The target is a cytosolic protein from Bacillales, or possibly one domain of it. Its binding site lies mostly on strands, with loops and a little helix at the margins.

Target sequence: MSIFRQLANRYKKQCETNEKHPDPELATRYYRTNTAQMMQTIEELFKADQNVNILSISKEHGEIAAEIKKDKSCFAIVTVVTVKPFETAVDINMSTEQSSPAGVHPILKREVLSIYEKINKRHDFLGSARNADK

The starting design is an 89-residue minibinder: GSSYRAAVLGLFITRLKALARAQPDDEEVARLYEEAKEEGERDLDRAIESVLRRAREPDRELFRDLADRPRPGESSLAEEVREVIRRAQ

Structure prediction before any mutation:
């Protein structure tokens, strides 16, 4: 990655989690549950939050799309994939078209982490991608 | 509108990740994922076109509906997002 892009990362309007994310807080998180239960949990969490409007649920693709209107208006996609019995990965993509003077990416990251913290209260957190290797 | 572009970008990146996850040992797919993600953050239409050109035939279908997506108009964001997701199935 070019140094120019590293300097621009703070202003990115998209924040994703993935298996090899350089920020350990944004590594894919794993839970001891299955896709159906996790999808239900996420739907319940989103319906309980007045700032969240569910746009679409695709059980076939393990996808929940929602609009979140808090500090910024964000589009969230939560992806749920069971990789082994009782080992389910949850990825979150958060994006916005809005800006912030200090960069919007930290705001997006805060929203991603907020979702994960709510999930952690409902399901057994097995670890992030680095810790789930066991 | 601007919220619609953010939603389509999010869907695009999600579909790239699904493609990469389905083919974890394919270095060309891994390169496509990283390059298309970076380009999509700069120019979404160009990135989608590039993926359609570079991806193999079965994989192209994940992205064709994003290329043919409804343009911003009279529909609500929710209806536009549902339509894109429905078409990608």
């Amino acid at each position: 990655m070019s140094i120019f892009r590293q300097l621009a990362n703070r202003y990115k309007k998209q924040c994703e989690t993935n298996e090899k994310h350089p920020d350990p807080e944004l590594a894919t998180r794993y839970y001891r549950t299955n896709t159906a239960q996790m999808m239900q949990t996420i739907e319940e969490l989103f319906k309980a939050d007045q700032n969240v409007n569910i746009l679409s649920i695709s059980k076939e693709h393990g996808e929940i799309a929602a609009e979140i209107k808090k500090d910024k208006s964000c589009f969230a996609i939560v992806t749920v994939v069971t990789v082994k019995p009782f080992e389910t990965a949850v990825d979150i993509n958060m994006s916005t078209e809005q800006s912030s003077p200090a960069g919007v990416h930290p705001i997006l990251k805060r929203e991603v982490l907020s979702i994960y913290e709510k999930i952690n209260k409902r399901h057994d957190f097995l670890g992030s991608a680095r810790n789930a290797d066991k | 509108g601007s919220s619609y572009r953010a939603a389509v970008l999010g869907l695009f990146i999600t579909r790239l990740k699904a493609l990469a996850r389905a083919q974890p040992d394919d270095e060309e797919v891994a390169r496509l994922y990283e390059e298309a993600k970076e380009e999509g953050e700069r120019d979404l239409d160009r990135a989608i076109e590039s993926v359609l050109r570079r991806a193999r035939e079965p994989d192209r279908e994940l992205f064709r509906d994003l290329a043919d997506r409804p343009r911003p108009g009279e529909s609500s964001l929710a209806e536009e997002v549902r339509e894109v997701i429905r078409r990608a199935q």

The site has a hydrophobic patch, formed by target Leu55, Ala65, Phe75 and Ile77, and several acidic residues, including Glu16, Glu63, Asp91 and Glu97. The binder meets it mainly through helix 1, with help from helix 2 and the region around helix 5. All structures and binding effects described here come from computation, and none has been measured.

Each step makes substitutions in the current lead, the best binder so far, and is judged against it. The starting design is the first lead.

Problem: Binder Ala7, in helix 1, rests against target Phe75. What does Ala7Leu do?

Solution: Ala7Leu is predicted to boost binding, and the variant becomes the current lead. Leucine keeps the contact with target Phe75 and also reaches Leu55 and Ile77, so it probably helps by covering more of the hydrophobic patch. Its neighbours adjust too: binder Arg5 and Ala6 gain backbone hydrogen bonds to target Glu97 and Gln14, respectively, while binder Leu11 and Val81 lose touch with Phe75.

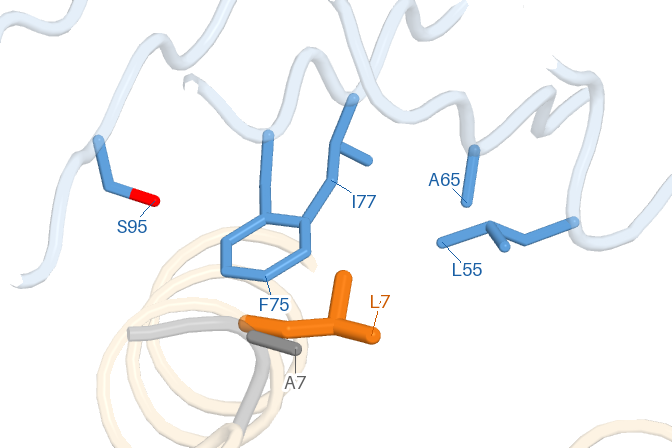
Ala7Leu near target Leu55, Phe75 and Ile77, with the old side chain gray, the new one orange and target residues blue. In every panel, a dashed line is a polar contact in that particular model; a bond that most other predictions lack is treated as absent in the text.

Problem: How does Leu7Val, a smaller hydrophobic residue at the same position, fare?

Solution: The Leu7Val variant is predicted to bind worse, so leucine stays. Valine touches target Phe75 but gives up Leu55 and Ile77, and the backbone hydrogen bonds just gained disappear. Its shorter, beta-branched side chain apparently cannot span the patch.

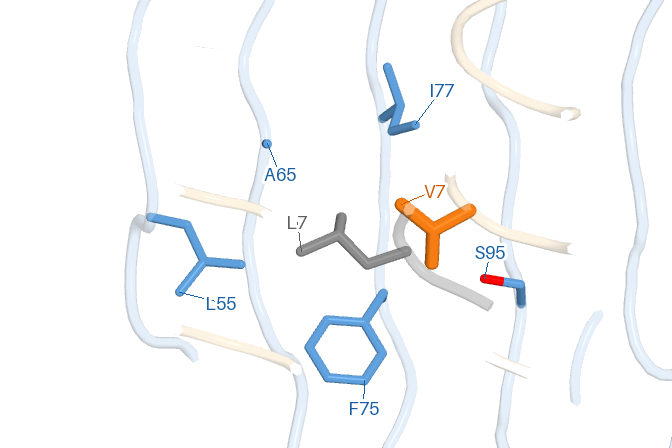
Leu7Val beside target Leu55, Phe75 and Ile77.

Problem: This step changes two positions in helix 1. What follows from Gly10Asn with Lys17Glu?

Solution: Together, Gly10Asn and Lys17Glu are predicted to diminish binding greatly, and neither is kept. The variant cannot be placed reliably on the target, so only the old contacts offer clues. Binder Lys17 forms a salt bridge with target Glu16 and a hydrogen bond to the Thr17 backbone, and glutamate could turn that attraction into repulsion. Binder Gly10 grazes target Gln14, Ile77 and Asn93, where asparagine may lack room. Either substitution could be responsible.

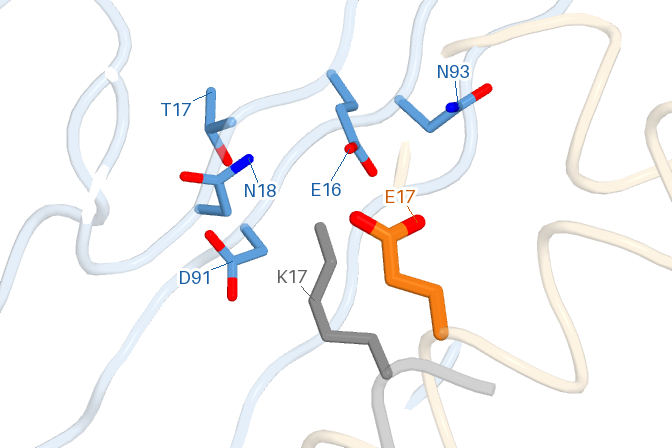
Lys17Glu laid onto the earlier design's pose, near target Glu16, Thr17 and Asp91.

Problem: Binder Pro58 sits in helix 3. What is the effect of Pro58Arg?

Solution: Pro58Arg is predicted to improve binding and is carried forward. Neither residue makes a lasting contact with the target. Elsewhere, binder Arg15 settles against target His61, and binder Ile85 leaves target Ser56. These contacts do not readily explain the gain, although arginine might suit the helix better or add useful positive charge opposite an acidic site.

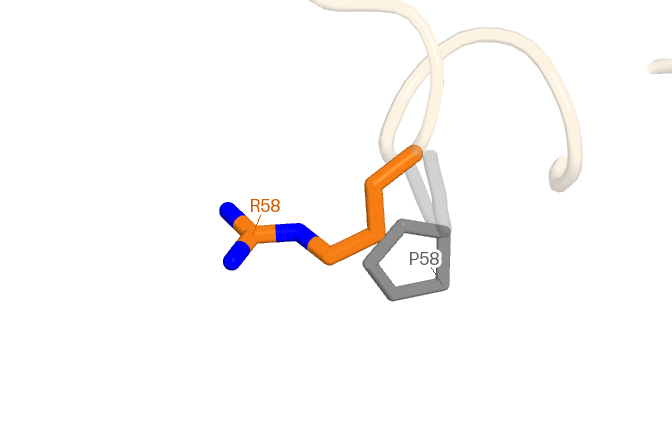
Pro58Arg, with no target residue near enough to draw.

Problem: What happens when Ile13Phe puts an aromatic ring in the middle of helix 1?

Solution: Ile13Phe is predicted to impair binding severely and is dropped. Isoleucine only brushes target Gln14, Glu16 and Asn93, and with phenylalanine no dependable bound arrangement emerges. A bulky, rigid ring may not fit against this polar surface.

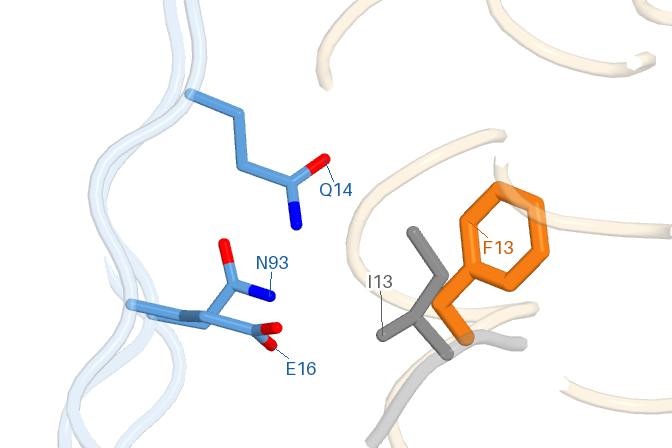
Ile13Phe near target Gln14, Glu16 and Asn93.

Problem: Arg5Glu reverses a charge at the start of helix 1. How does the binder respond?

Solution: With Arg5Glu it is predicted to bind far worse, so Arg5 remains. The backbone hydrogen bond from this position to target Glu97 gives way to a glancing contact. Glutamate could make the same backbone bond in principle, which suggests that repulsion between the acidic side chains pushes them apart.

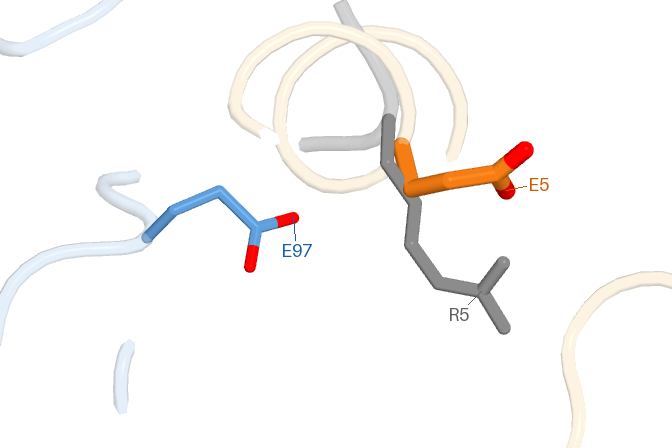
Arg5Glu beside target Glu97.

Problem: What comes of pairing Arg5Ser with Tyr33Lys in helix 2?

Solution: Arg5Ser with Tyr33Lys is predicted to diminish binding sharply, leaving the current lead in place. In the lead, binder Arg5 has its backbone hydrogen bond to target Glu97, and binder Tyr33 hydrogen-bonds to target Glu16. The variant's placement is too uncertain to read new contacts. Both anchors may be disturbed, but their shares of the loss cannot be separated.

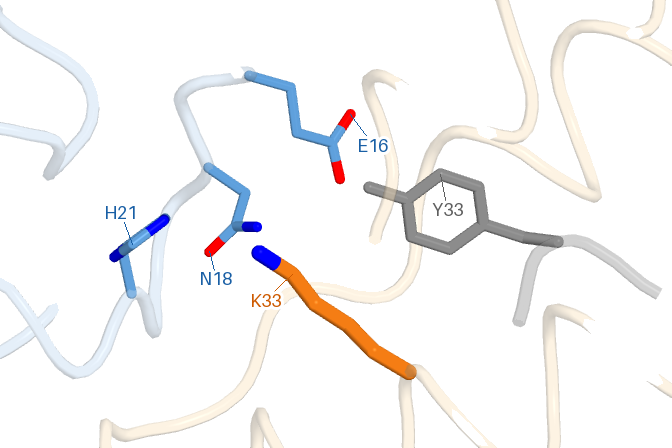
Tyr33Lys laid onto the earlier design's pose, near target Glu16, Asn18 and His21.

Problem: Binder Leu9, in helix 1, lies against target Gln14. What does Leu9Arg bring?

Solution: Leu9Arg is predicted to impair binding and is not kept. Arginine trades the packing on target Gln14 for a salt bridge with Glu97. Charged groups must shed water to pair up, so the bridge may not repay what is lost with leucine.

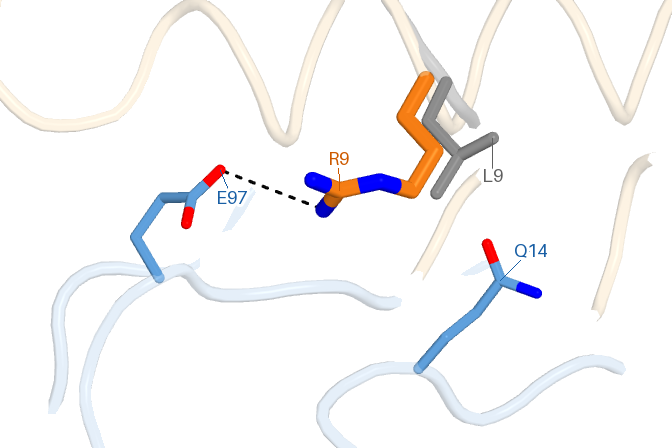
Leu9Arg with target Gln14 and Glu97.

Problem: Ile13Leu changes a side chain's branching but not its size. What is the result?

Solution: Ile13Leu is predicted to leave binding about the same, and the lead keeps isoleucine. Leucine skims only target Gln14, whereas isoleucine also skims Glu16 and Asn93. Binder Lys17 gains a hydrogen bond to target Asn18, with no clear net benefit. Position 13 seems to accept a medium aliphatic side chain more readily than a ring.

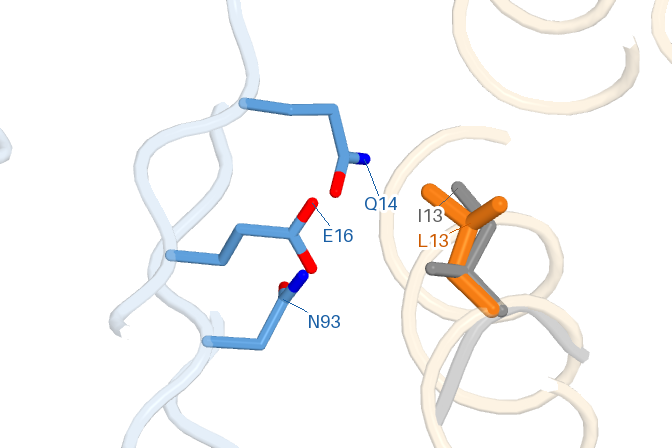
Ile13Leu near target Gln14, Glu16 and Asn93.

Problem: Binder Lys37 faces target Glu16 from helix 2. How does Lys37Tyr fare?

Solution: The Lys37Tyr variant is predicted to bind much worse and is set aside. A hydrogen bond replaces the salt bridge to target Glu16, the binder shifts, and its Arg15 no longer packs against target His61. A neutral hydroxyl on a large ring appears to be a poor substitute for a flexible positive charge here.

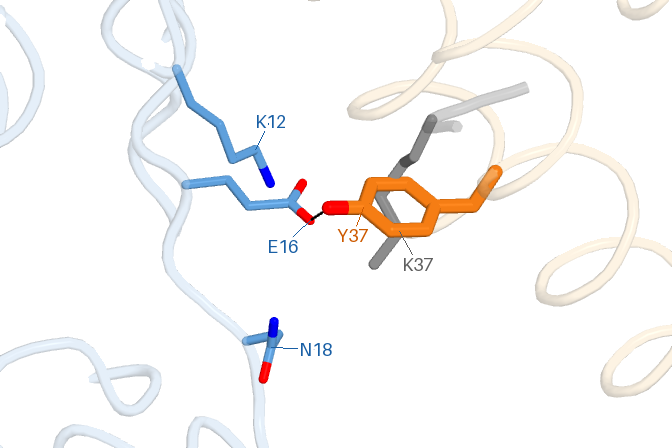
Lys37Tyr near target Lys12, Glu16 and Asn18.

Problem: What does Lys17Ile, a hydrophobic substitution in helix 1, do?

Solution: Lys17Ile is predicted to diminish binding greatly, so lysine stays. Isoleucine makes neither the salt bridge to target Glu16 nor the hydrogen bond to the Thr17 backbone, and it scarcely reaches Thr17 and Asp91. Binder Tyr33 also loses its hydrogen bond to Glu16. This step isolates position 17 and suggests that its polar, acidic surroundings call for a charged hydrogen-bond donor.

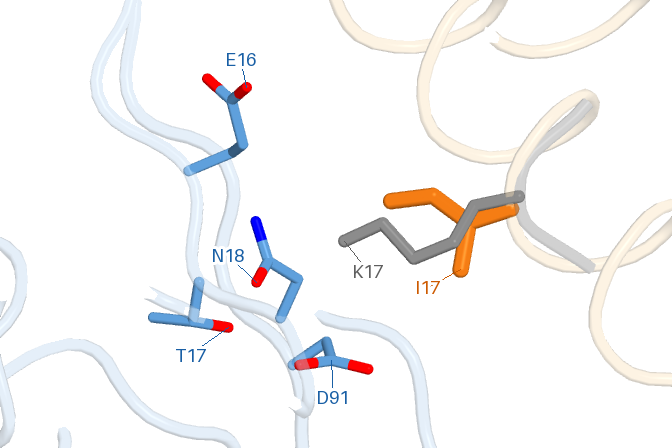
Lys17Ile among target Glu16, Thr17, Asn18 and Asp91.

Problem: Arg15Tyr in helix 1 and Glu41Trp in helix 2 exchange charges for aromatic rings. What follows?

Solution: Arg15Tyr with Glu41Trp is predicted to impair binding heavily, and both are discarded. Binder Arg15 forms a salt bridge with target Glu63 and meets His61 through packing and a hydrogen bond, while binder Glu41 lightly touches target Lys12. Neither ring holds a steady contact, and the binder moves on the target. Arg15 has more contacts to lose, but the pair does not establish which substitution matters more.

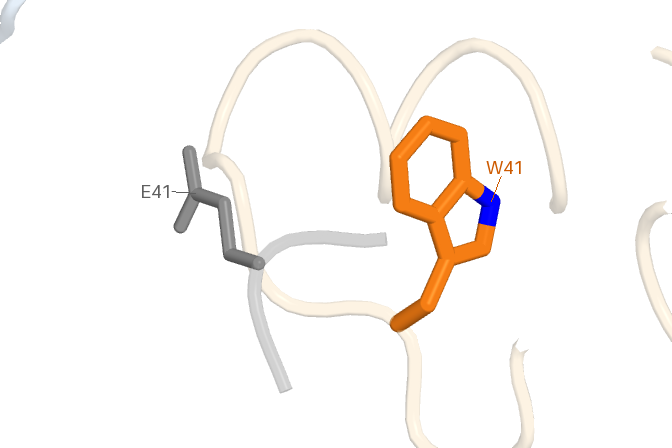
Glu41Trp with the old binder laid onto the new pose and no target residue close enough to draw.

Problem: Binder Ser3 lies in the loop before helix 1. What is the effect of Ser3Asp?

Solution: Predicted binding is essentially unchanged by Ser3Asp, and serine is retained. Both residues make only marginal contact with target Phe75 and Glu97, which may be why an added negative charge matters little here.

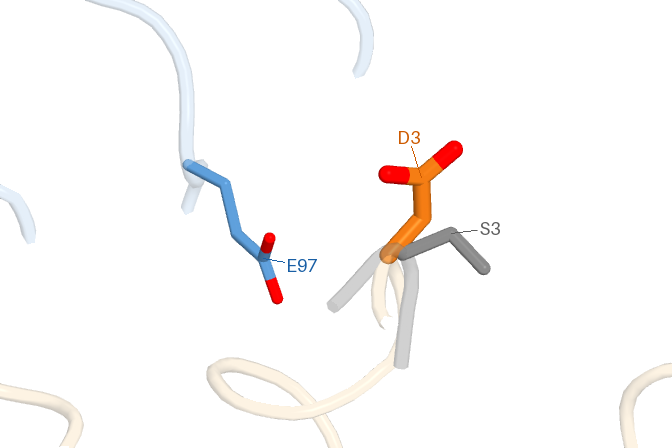
Ser3Asp near target Glu97.

Problem: How does Ser2Arg in that loop, combined with Leu9Tyr in helix 1, compare with the lead?

Solution: With Ser2Arg and Leu9Tyr the design is predicted to bind worse, and neither is adopted. Binder Ser2 just grazes target Glu97, whereas arginine forms a salt bridge with target Glu67 and a hydrogen bond to Ser73. Tyrosine, like leucine, rests on target Gln14. These contacts look favorable and do not explain the loss.

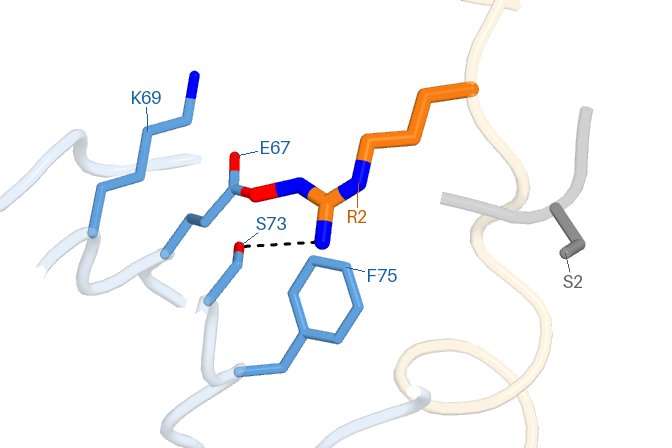
Ser2Arg with the old binder laid onto the new pose, near target Glu67, Lys69, Ser73 and Phe75.

Problem: What happens when Leu7Thr introduces a hydroxyl into helix 1?

Solution: Leu7Thr is predicted to diminish binding severely and is rejected. Threonine keeps target Phe75 but loses Ile77. The binder shifts, its Tyr4 leaves Phe75, and its Ala6 loses both packing and a backbone hydrogen bond with target Glu97. Threonine resembles valine in shape yet costs more, suggesting that a polar group is unwelcome on this patch.

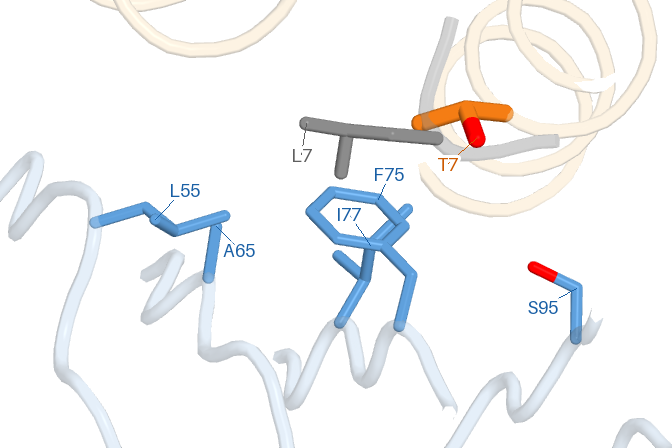
Leu7Thr beside target Leu55, Phe75 and Ile77.

Problem: Phe12Leu removes an aromatic ring from helix 1. What does it do?

Solution: Phe12Leu is predicted to boost binding and joins the current lead. Neither side chain steadily touches the target, although binder Tyr33 now packs against target Glu16. That contact also appears with Ser3Asp without benefit, so it is a weak explanation. An effect on the binder's own packing is possible.

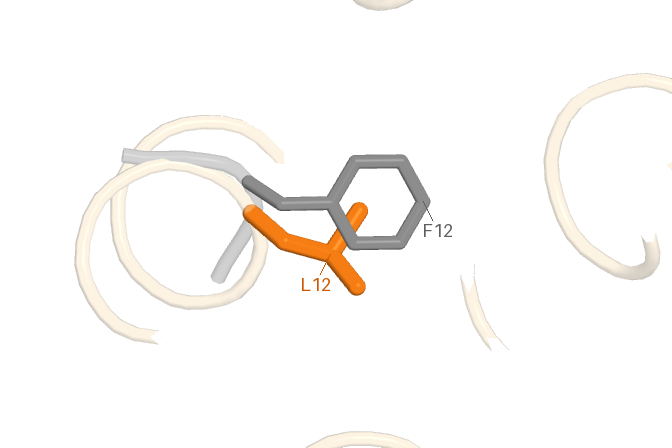
Phe12Leu, with no target residue near enough to draw.

Problem: What results from Leu7Ala, which restores the starting residue, together with Glu79Pro in helix 5?

Solution: The variant with Leu7Ala and Glu79Pro is predicted to bind better and becomes the current lead. Alanine retains target Phe75 and gives up Ile77, while binder Tyr4 gains packing on target Leu55 and Glu67, plus a hydrogen bond to Glu67. Position 79 has no lasting target contact before or after. Tyr4 may compensate for the smaller residue at position 7, and proline may steady the start of helix 5, but neither substitution can be credited alone.

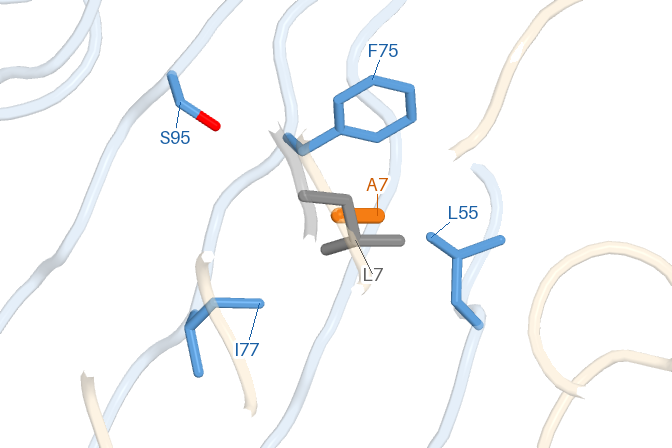
Leu7Ala near target Leu55, Phe75, Ile77 and Ser95.

This last lead is the best design overall and is predicted to bind far better than the start, with a confidently modelled interface. Because position 7 is back to alanine, it differs only by Phe12Leu, Pro58Arg and Glu79Pro, none of which steadily contacts the target.

Final sequence: GSSYRAAVLGLLITRLKALARAQPDDEEVARLYEEAKEEGERDLDRAIESVLRRARERDRELFRDLADRPRPGESSLAPEVREVIRRAQ

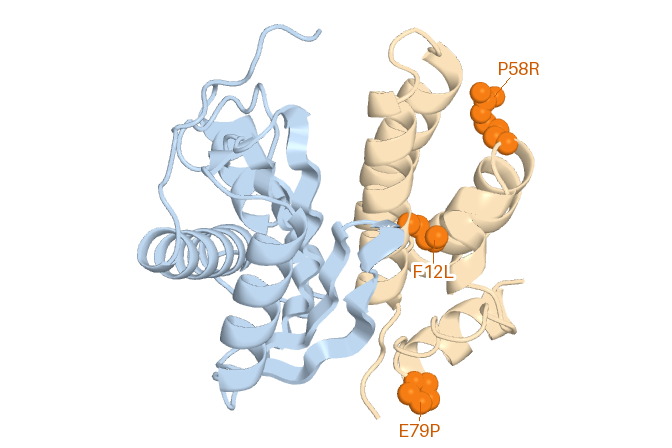
The final complex, with the target pale blue, the binder pale orange and side chains that differ from the start as orange spheres.

For this target, the predictions favor a binder that covers the hydrophobic patch with nonpolar surface. In the final design, binder Tyr4, Ala6 and Ala7 cover target Phe75, binder Leu11 and Thr14 meet target Ile77, and binder Tyr4, Ala78 and Val81 meet target Leu55. Position 7 does well with leucine, or with alanine alongside Pro79, while valine and especially threonine fall short of leucine.

Around the patch, the predictions favor positive charges and hydrogen-bond donors facing the target's acids. The final model pairs binder Arg5 with target Glu97, binder Arg15 with target Glu63, binder Lys17 and Arg21 with target Asp91, and binder Tyr33 and Lys37 with target Glu16. Single substitutions give the clearest support for keeping Arg5, Lys17 and Lys37.

The predictions disfavor glutamate at binder position 5, arginine at 9, phenylalanine at 13, isoleucine at 17 and tyrosine at 37, and a new salt bridge is no guarantee of improvement. They favor preserving the existing charged anchors while tuning positions outside the contact surface, as with leucine at 12 and arginine at 58.